Mutations in an antibody Fv designed against a KTSC domain-containing protein

The target is a KTSC domain-containing protein from Actinomycetes: MEMIPMRHSKALEEMGYDLEDRTLRVRFRSGGLYDYLDVAPEIVEGLLGSAHPWTEWGRRVLEHDVRRLG

The starting Fv, with its heavy (H:) and light (L:) chains each numbered sequentially, is: VH: EVQLVQSGAEVKKPGASVKVSCKASGYTFTDYFMHWVRQAPGQGLEWIGYIRAKFGEITYRRKFQGRVTMTADTSTSTVYMELSSLRSEDTAVYYCARSPPGRIYLALFDYWGQGTLVTVSS VL: DVQVTQSPSSLSASVGDRVTITCRSSQSLDEGGGFDLLSWYLHKPGKAPQLLIYEVSNRASGVPDRFSGSGSGTDFTLTISSLQPEDFATYYCQQGYEFTITFGQGTKVEIK

The two are predicted to dock like this:
């Protein structure tokens, strides 16, 4: 999965999205790496377009099922 | 109807192991986190760790790392917690408890097993 | 390791009293997005613990309106607005920061 840096986010270091699997991968600046499952592309577009991505969209992401990667 | 039914009371000697079971019914077993929590006499609640069958995900509290093993049998919807090298301070009631899938629900233990008394005495 | 500490450790109260229990974490529980994973449980001898409040202020199904939760960051409160006979129990706060669960030491609420 291709990861892009989230330079304007205080919480997020980088994220990637697999549209086919609808899986959002997030690396937090605290070091955690997670996959959020069945995430609609509209949420990913919201994250990419927001000046405060995690503040605005984080709760919606965190309501999805999650897999810890590291 | 959600139910978590645990195995019966155990009496063990120091140095032995105990394996407690928790059989789940009434929900999609593999999607939920299953936690283990104990309470020693006169003490508060102490979290041991969780297992999630869906991804083979296991987390143990650092205090128990190396003495606890959690396993799941998806064909019977049963979780097992094995605690080895037992000491008298491991005497407690052991509970299983579930939490729903989703990061925001991890601390939401909505259903608990009835508890299993484990007594460790010489 | 995030620790949570309750205050008081015990209290005596009468039926009808307003009871307040506090829970303080050793660091902020805010994981971003404006939520804190803090829950409250009621525990009576011989019974399994019972979920009262999750995510600071949400009452679990079947929990009476007299139970309420509040707080953010490091400081959280459980309030029982009018204590009932069935409310004499031990209460625990619980945090779930970074996939790790910690319970407070408990607050025993006894009849005066």
């Amino acid at each position: 999965m291709e990861m892009i840096p989230m330079r304007h986010s205080k919480a997020l270091e980088e994220m990637g999205y697999d549209l086919e699997d609808r899986t959002l991968r997030v690396r937090f600046r605290s070091g955690g790496l997670y996959d959020y499952l069945d995430v609609a592309p509209e949420i990913v577009e919201g994250l990419l377009g927001s000046a405060h991505p995690w503040t605005e969209w984080g709760r919606r992401v965190l309501e999805h099922d999650v897999r810890r990667l590291g | 109807e959600v139910q978590l039914v645990q195995s019966g009371a155990e009496v063990k000697k120091p140095g032995a192991s105990v394996k407690v079971s928790c059989k789940a019914s009434g929900y999609t077993f593999t999607d939920y986190f299953m936690h283990w929590v104990r309470q020693a006499p006169g003490q508060g609640l102490e979290w041991i760790g969780y297992i999630r069958a869906k991804f083979g995900e296991i987390t143990y509290r650092r205090k128990f790392q190396g003495r606890v093993t959690m396993t799941a049998d998806t064909s019977t919807s049963t979780v097992y917690m094995e605690l080895s090298s037992l000491r008298s301070e491991d005497t407690a009631v052991y509970y299983c408890a579930r939490s729903p899938p989703g990061r925001i629900y991890l601390a939401l233990f909505d259903y608990w097993g009835q508890g299993t008394l484990v007594t460790v005495s010489s | 390791d995030v620790q949570v500490t309750q205050s008081p450790s015990s209290l005596s109260a009468s039926v009808g009293d307003r009871v307040t229990i506090t829970c303080r974490s050793s660091q902020s529980l805010d994981e971003g997005g404006g939520f804190d994973l803090l829950s409250w449980y009621l525990h009576k001898p011989g019974k399994a613990p019972q979920l009262l409040i999750y995510e600071v202020s949400n009452r679990a199904s079947g929990v009476p309106d007299r139970f309420s939760g509040s707080g953010s960051g490091t400081d959280f409160t459980l309030t029982i607005s009018s204590l009932q006979p069935e409310d004499f129990a031990t209460y625990y706060c619980q945090q779930g920061y970074e996939f790790t669960i910690t319970f407070g030491q408990g607050t025993k609420v006894e009849i005066k």

All structures and binding effects described here are predicted by computation, and none has been measured.

If the binder takes on H:Arg52 to Tyr and H:Phe55 to Glu, its engagement with the target will likely be severely impaired. In the starting design, the initial reference, H:Arg52 forms a salt bridge with target Asp65 and a hydrogen bond to the backbone of target Val66, while H:Phe55 rests against target Leu37 and Arg67. The variant has no reliable modelled pose. Placing a carboxylate beside a leucine may be costly, but the two mutations cannot be separated here.

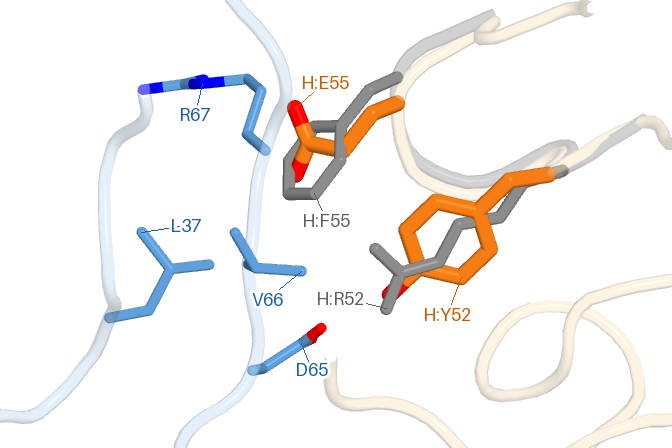
H:Arg52 to Tyr and H:Phe55 to Glu are overlaid on the earlier pose, with old side chains in gray, new ones in orange, and target Leu37, Asp65, Val66 and Arg67 in blue. Here and below, any dashes link polar atoms that lie close in one sampled model; only those that persist from model to model count as bonds in the text.

The variant with H:Phe55 to Leu and H:Gly102 to Leu is thought to leave the binder far less able to bind, and it cannot be placed on the target with confidence. It gives up the ring that lies against target Leu37 and Arg67. It also adds bulk where the glycine just grazes the target from Leu62 to Val66, possibly crowding the CDR-H3 loop.

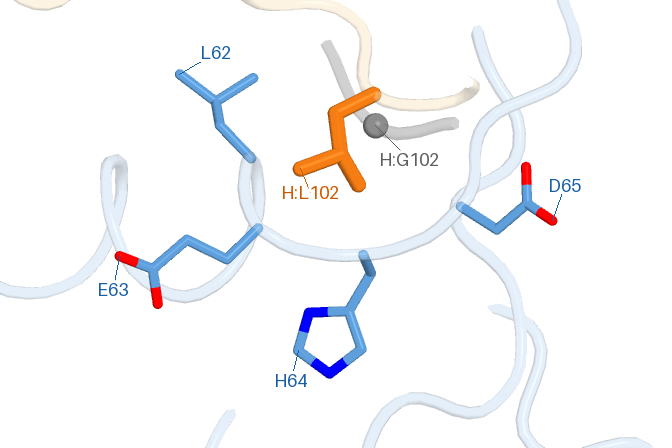
H:Gly102 to Leu is shown beside target Leu62, Glu63, His64 and Asp65.

The variant with H:Phe33 to Tyr and H:Ile104 to Leu should, by prediction, bind more tightly than the reference. H:Tyr33 brushes target Val66, whereas the phenylalanine has no steady contact. H:Leu104 keeps the isoleucine's packing against target Leu62 and Glu63 and extends it to Arg59, and H:Glu57 gains a salt bridge with target Arg68. These gains apparently outweigh the loss of the backbone hydrogen bonds from H:Arg103 and H:Ile104 to target Leu62. Both mutations enter the reference, although neither can be credited alone.

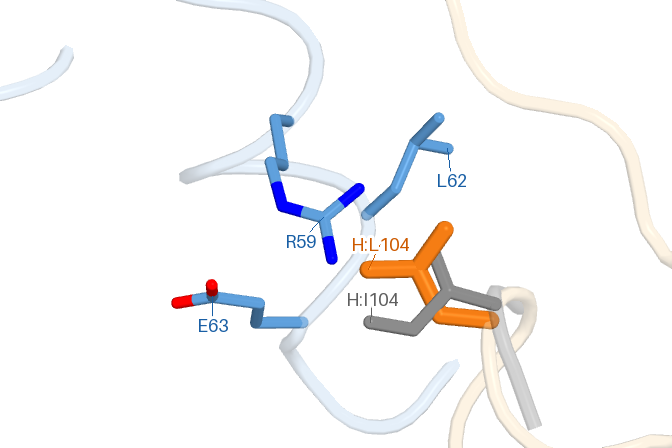
H:Ile104 to Leu is shown with target Arg59, Leu62 and Glu63.

The variant with H:Gly102 to His and L:Phe35 to Lys is predicted to bind much worse, and it yields no dependable complex. In the reference, the glycine skims the target around His64, and L:Phe35 covers target Leu62. The histidine may lack room, or the charged lysine may be a poor partner for the nonpolar leucine.

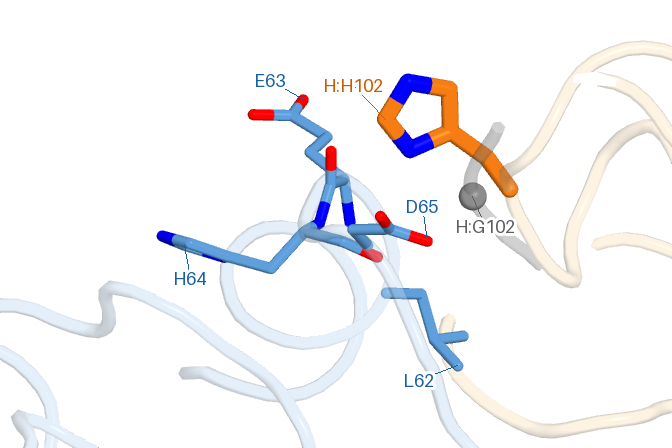
H:Gly102 to His appears alongside target Leu62, Glu63, His64 and Asp65.

Built from the same reference, the L:Phe99 to Pro variant is expected to be by far the weaker binder. The phenylalanine, in CDR-L3, sits against target Tyr34, Val66 and Arg68, whereas proline makes no lasting contact. H:Tyr50 and H:Glu57 also lose their hold on target Arg68. New contacts from L:Glu98 to target Tyr34 and from L:Phe35 to target Arg59 do not compensate, which suggests that the ring supports this whole side of the interface.

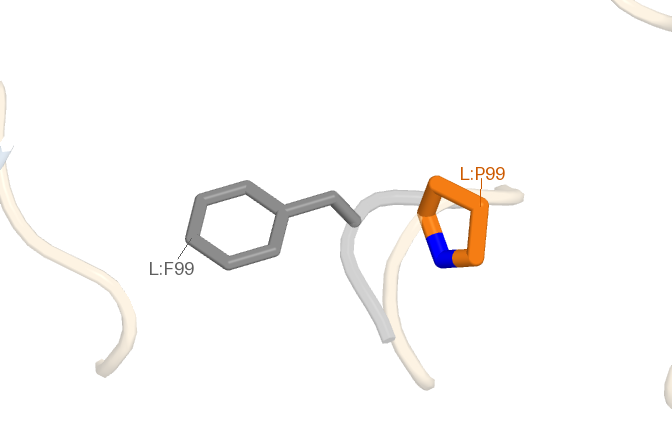
L:Phe99 to Pro is shown with the old binder overlaid on the new pose and no target residue near enough to draw.

Seemingly, the variant with H:Arg52 to Tyr and H:Tyr105 to Lys has a much higher predicted affinity than the reference. H:Tyr52 trades the arginine's salt bridge and its bond to the target backbone for packing and a hydrogen bond with target Asp65. H:Lys105 has no steady contact where the tyrosine lightly touches target Glu63, and H:Arg103 recovers its backbone hydrogen bond with target Leu62. The contacts point toward H:Tyr52, though an indirect contribution from the lysine remains possible. Both mutations are carried forward, and H:Phe55 to Glu now looks the likelier liability in the first variant.

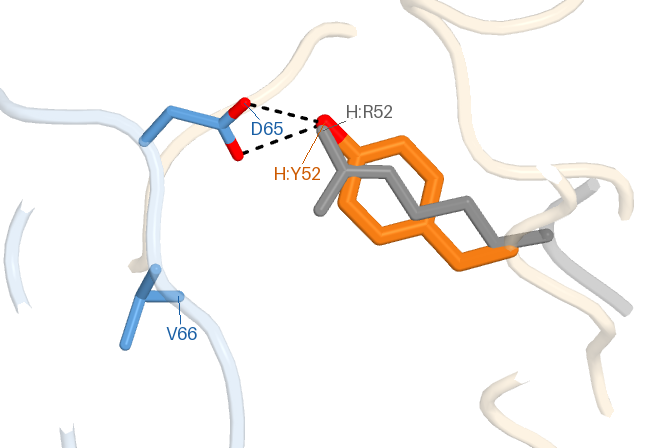
H:Arg52 to Tyr is shown next to target Asp65 and Val66.

If the binder takes on H:Tyr52 to His, its engagement will likely be greatly impaired. No credible pose emerges. Histidine is also aromatic and can form hydrogen bonds, but it is shorter and may be unable both to cover target Asp65 and to bond with it as tyrosine does.

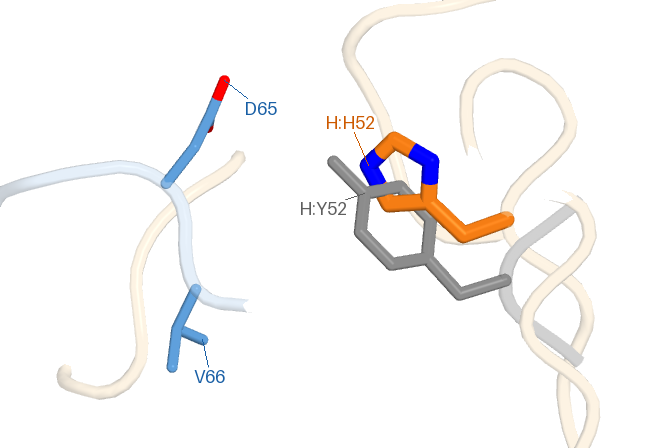
H:Tyr52 to His is drawn with target Asp65 and Val66.

Combining H:Leu104 to Tyr with L:Phe35 to Trp is thought to leave the binder much less able to bind. H:Tyr104 still meets target Leu62 and Glu63 but loses Arg59, while L:Trp35 lies against target Arg59 instead of Leu62. The larger rings seem to fit this target helix less well than the pair they replace, although either could be responsible.

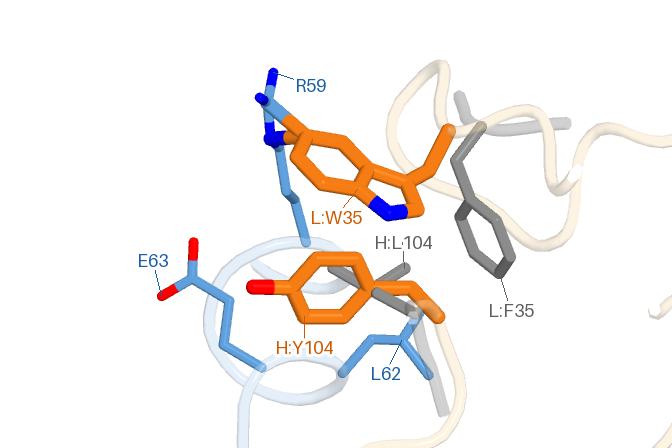
H:Leu104 to Tyr and L:Phe35 to Trp are shown with target Arg59, Leu62 and Glu63.

The variant with H:Glu57 to Lys and L:Gly33 to Ala is expected to bind far less tightly than the reference. The alanine turns a glancing contact with target Trp54 into packing against Trp54 and Gly58. H:Lys57 stays against target Arg68, but two neighbouring positive charges replace the salt bridge. Their repulsion plausibly overrides any benefit from the alanine.

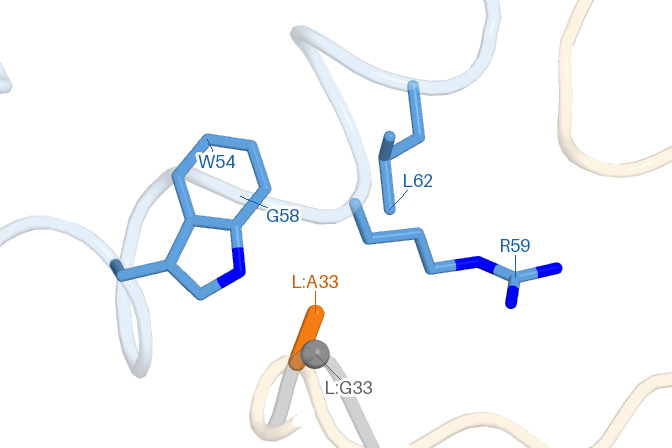
L:Gly33 to Ala appears with target Trp54, Gly58, Arg59 and Leu62.

The H:Arg103 to Tyr variant is predicted to bind the target better. Like the arginine, the tyrosine packs against target Leu62 and shares a backbone hydrogen bond with it, so the local contacts do not explain the gain. Elsewhere, L:Phe35 now also reaches target Arg59, perhaps because the loops settle differently on the helix. This variant becomes the reference.

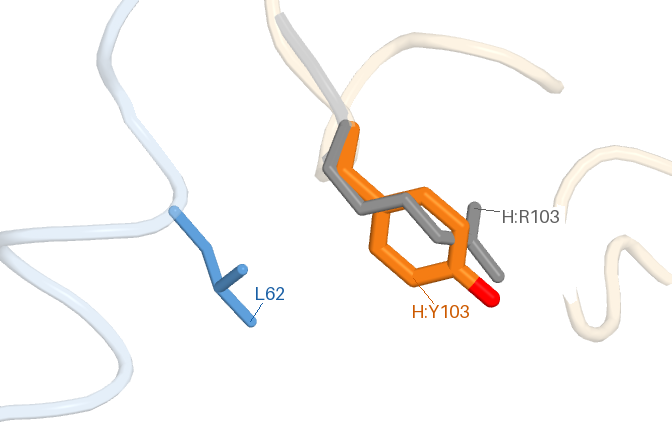
H:Arg103 to Tyr is shown beside target Leu62.

Built from this new reference, the variant with H:Phe55 to Asp and H:Leu104 to Val is computed to be much the weaker binder, without a well-defined pose. H:Phe55 spans target Leu37, Val66 and Arg67 in the reference, a surface that a short, charged aspartate probably covers poorly. Valine may likewise fall short of the leucine's reach across target Arg59, Leu62 and Glu63.

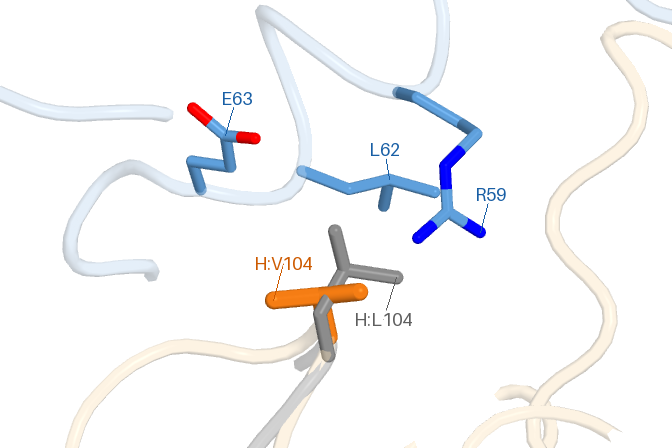
H:Leu104 to Val is drawn with target Arg59, Leu62 and Glu63.

The modelled affinity of the H:Tyr52 to Ala variant appears far lower than that of the reference, and its placement is uncertain. Alanine has neither the ring nor the hydroxyl that tyrosine presents to target Asp65. Together with the histidine result, this marks the tyrosine as an important part of the predicted interface.

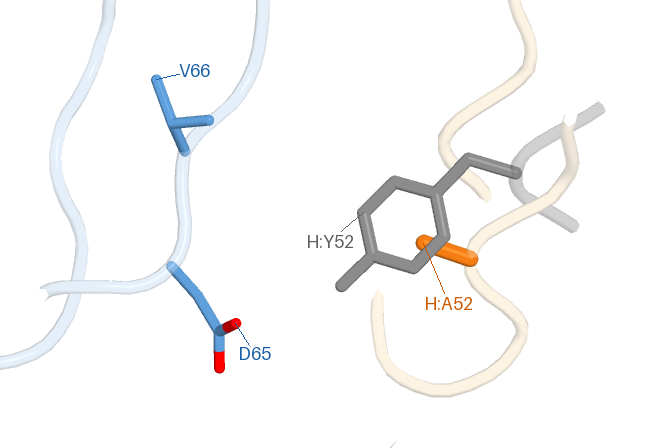
H:Tyr52 to Ala is shown near target Asp65 and Val66.

If the binder takes on H:Leu104 to Asn and L:Phe99 to Tyr, its engagement will likely be impaired. L:Tyr99 preserves the phenylalanine's contacts with target Tyr34, Val66 and Arg68. H:Asn104 keeps target Glu63 but loses Arg59 and Leu62, so reduced nonpolar packing along the helix is the more probable cause.

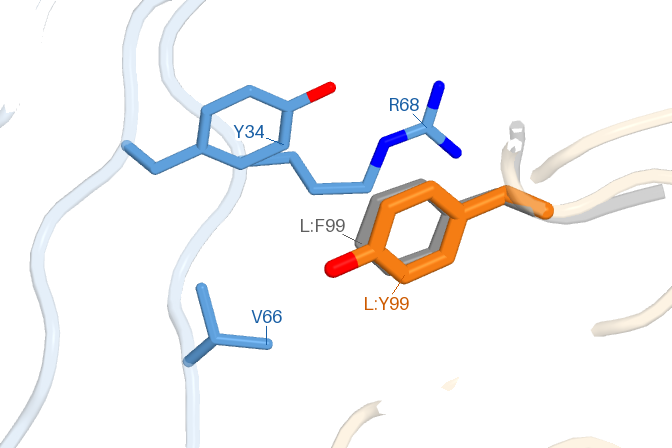
L:Phe99 to Tyr appears among target Tyr34, Val66 and Arg68.

Pairing H:Phe55 to Glu with L:Phe35 to Val is thought to leave the binder far less able to bind, and no trustworthy pose results. One of the lost rings covers target Leu37, Val66 and Arg67, and the other covers target Gly58, Arg59 and Leu62. Every replacement of H:Phe55 fares badly, but each accompanies another mutation, so its importance remains an inference.

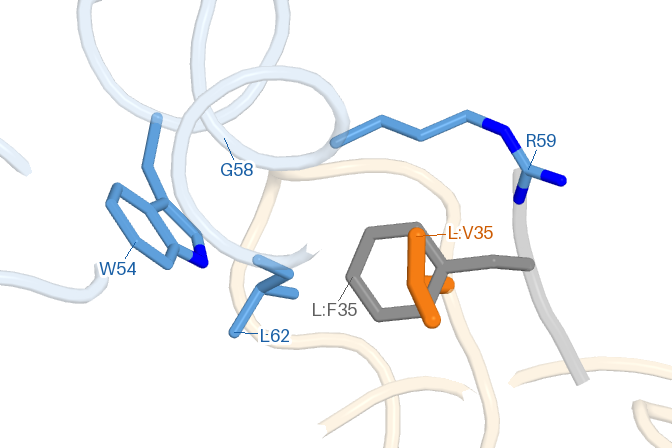
L:Phe35 to Val is shown with target Trp54, Gly58, Arg59 and Leu62.

The variant with H:Pro101 to Arg and H:Gly102 to His should, as modelled, bind much less tightly than the reference. Like the proline, the arginine lies against target Asp65, and it forms no salt bridge there. The histidine presses on target Glu63, which the glycine only grazes. Although H:Glu57 gains a hydrogen bond to the backbone of target Arg68, H:Tyr103 loses its backbone bond to target Leu62, H:Leu104 leaves target Glu63, and H:Phe55 leaves target Val66. The added bulk may displace the loop.

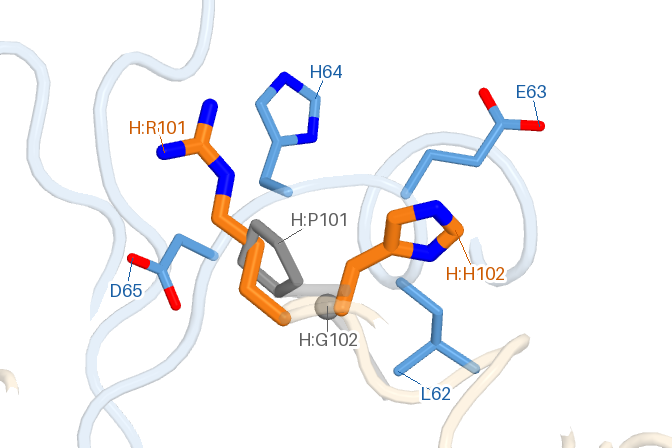
H:Pro101 to Arg and H:Gly102 to His are drawn beside target Leu62, Glu63, His64 and Asp65.

The variant with H:Thr59 to Asn and H:Tyr103 to Arg is predicted to bind worse. The threonine's hydrogen bond to target Arg68 gives way to a marginal contact. H:Arg103 still rests on target Leu62 but lacks the backbone hydrogen bond, and L:Phe35 withdraws from target Arg59. Reversing an earlier gain could account for the decline, so the cost of the asparagine is unclear.

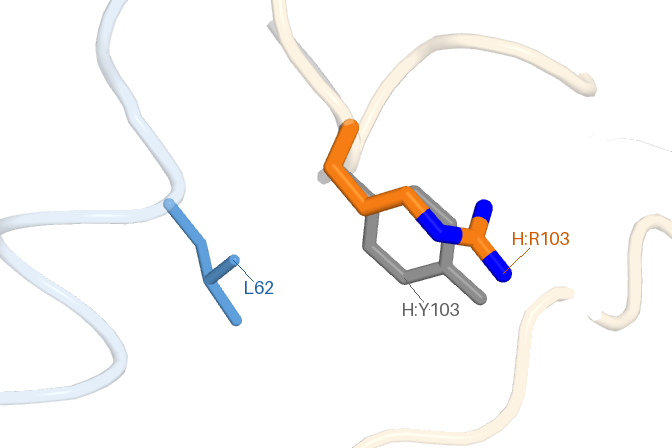
H:Tyr103 to Arg is shown next to target Leu62.

Built from the reference, the variant with L:Glu31 to Arg and L:Phe99 to Met is expected to be much the weaker binder, and it cannot be positioned reliably. L:Glu31 has no steady contact with the target, so the contacts say little about the charge reversal. Flexible methionine may be a poor substitute for the flat ring against target Tyr34, Val66 and Arg68.

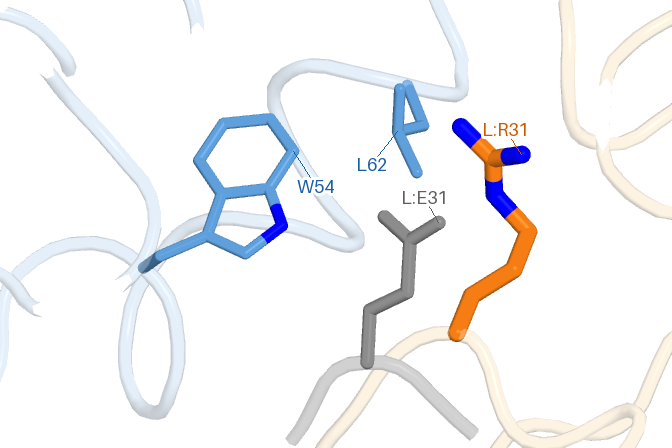
L:Glu31 to Arg is overlaid on the earlier pose, with target Trp54 and Leu62.

Seemingly, the L:Phe99 to Leu variant has a far lower predicted affinity than the reference. Leucine retains contact with target Tyr34 and Arg68 but misses Val66. H:Phe55 also loses target Val66, and H:Pro101 loses target Asp65. Hydrophobicity alone thus appears insufficient at this position, where the size and shape of the ring probably matter.

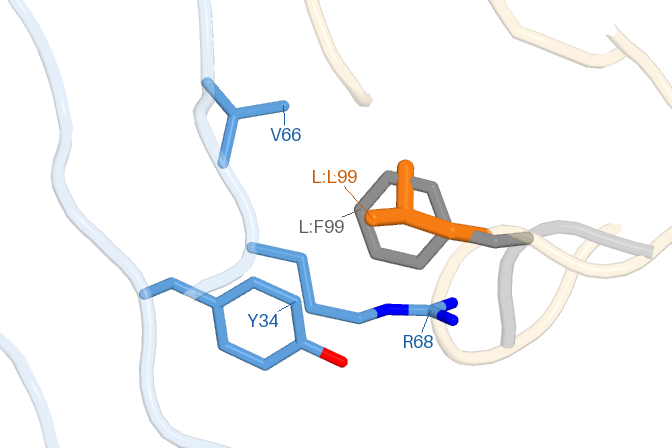
L:Phe99 to Leu is shown with target Tyr34, Val66 and Arg68.

The best design overall carries H:Phe33 to Tyr, H:Arg52 to Tyr, H:Arg103 to Tyr, H:Ile104 to Leu and H:Tyr105 to Lys, with the light chain unchanged. It is predicted to bind far better than the starting design, through a confidently modelled interface.

Its sequence is: VH: EVQLVQSGAEVKKPGASVKVSCKASGYTFTDYYMHWVRQAPGQGLEWIGYIYAKFGEITYRRKFQGRVTMTADTSTSTVYMELSSLRSEDTAVYYCARSPPGYLKLALFDYWGQGTLVTVSS VL: DVQVTQSPSSLSASVGDRVTITCRSSQSLDEGGGFDLLSWYLHKPGKAPQLLIYEVSNRASGVPDRFSGSGSGTDFTLTISSLQPEDFATYYCQQGYEFTITFGQGTKVEIK

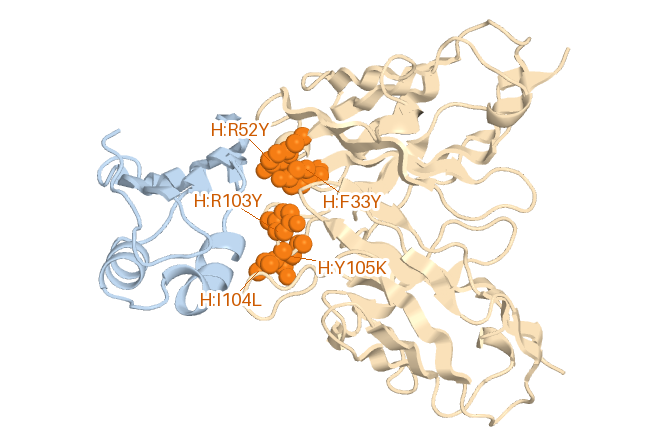
The final complex is shown with the target in pale blue, the binder in pale orange, and side chains that differ from the start as orange spheres.

Along the target helix bearing Arg59, Leu62 and Glu63, the predictions favor nonpolar side chains of matched size at H:Leu104 and L:Phe35, and tyrosine over arginine at H:Tyr103, whose backbone bonds to target Leu62. At target Asp65, they favor the ring and hydroxyl of H:Tyr52, with compact H:Pro101 and H:Gly102 nearby. Over the target strands, they favor aromatic rings at L:Phe99 and H:Phe55, while target Arg68 is met by the acidic H:Glu57 and by hydrogen bonds from H:Tyr50 and H:Thr59. Salt bridges from H:Lys54 to target Asp65 and from L:Glu55 to target Arg59 complete the interface, although no variant tests them.

The evidence is firmest for H:Tyr52, H:Tyr103 and L:Phe99, where single mutations isolate the effect and argue against giving up these side chains. From paired mutations, and hence less certainly, the predictions also disfavor bulk at H:Gly102, acidic or smaller residues at H:Phe55, a positive charge facing target Arg68, and larger, smaller or more polar replacements for H:Leu104 and L:Phe35.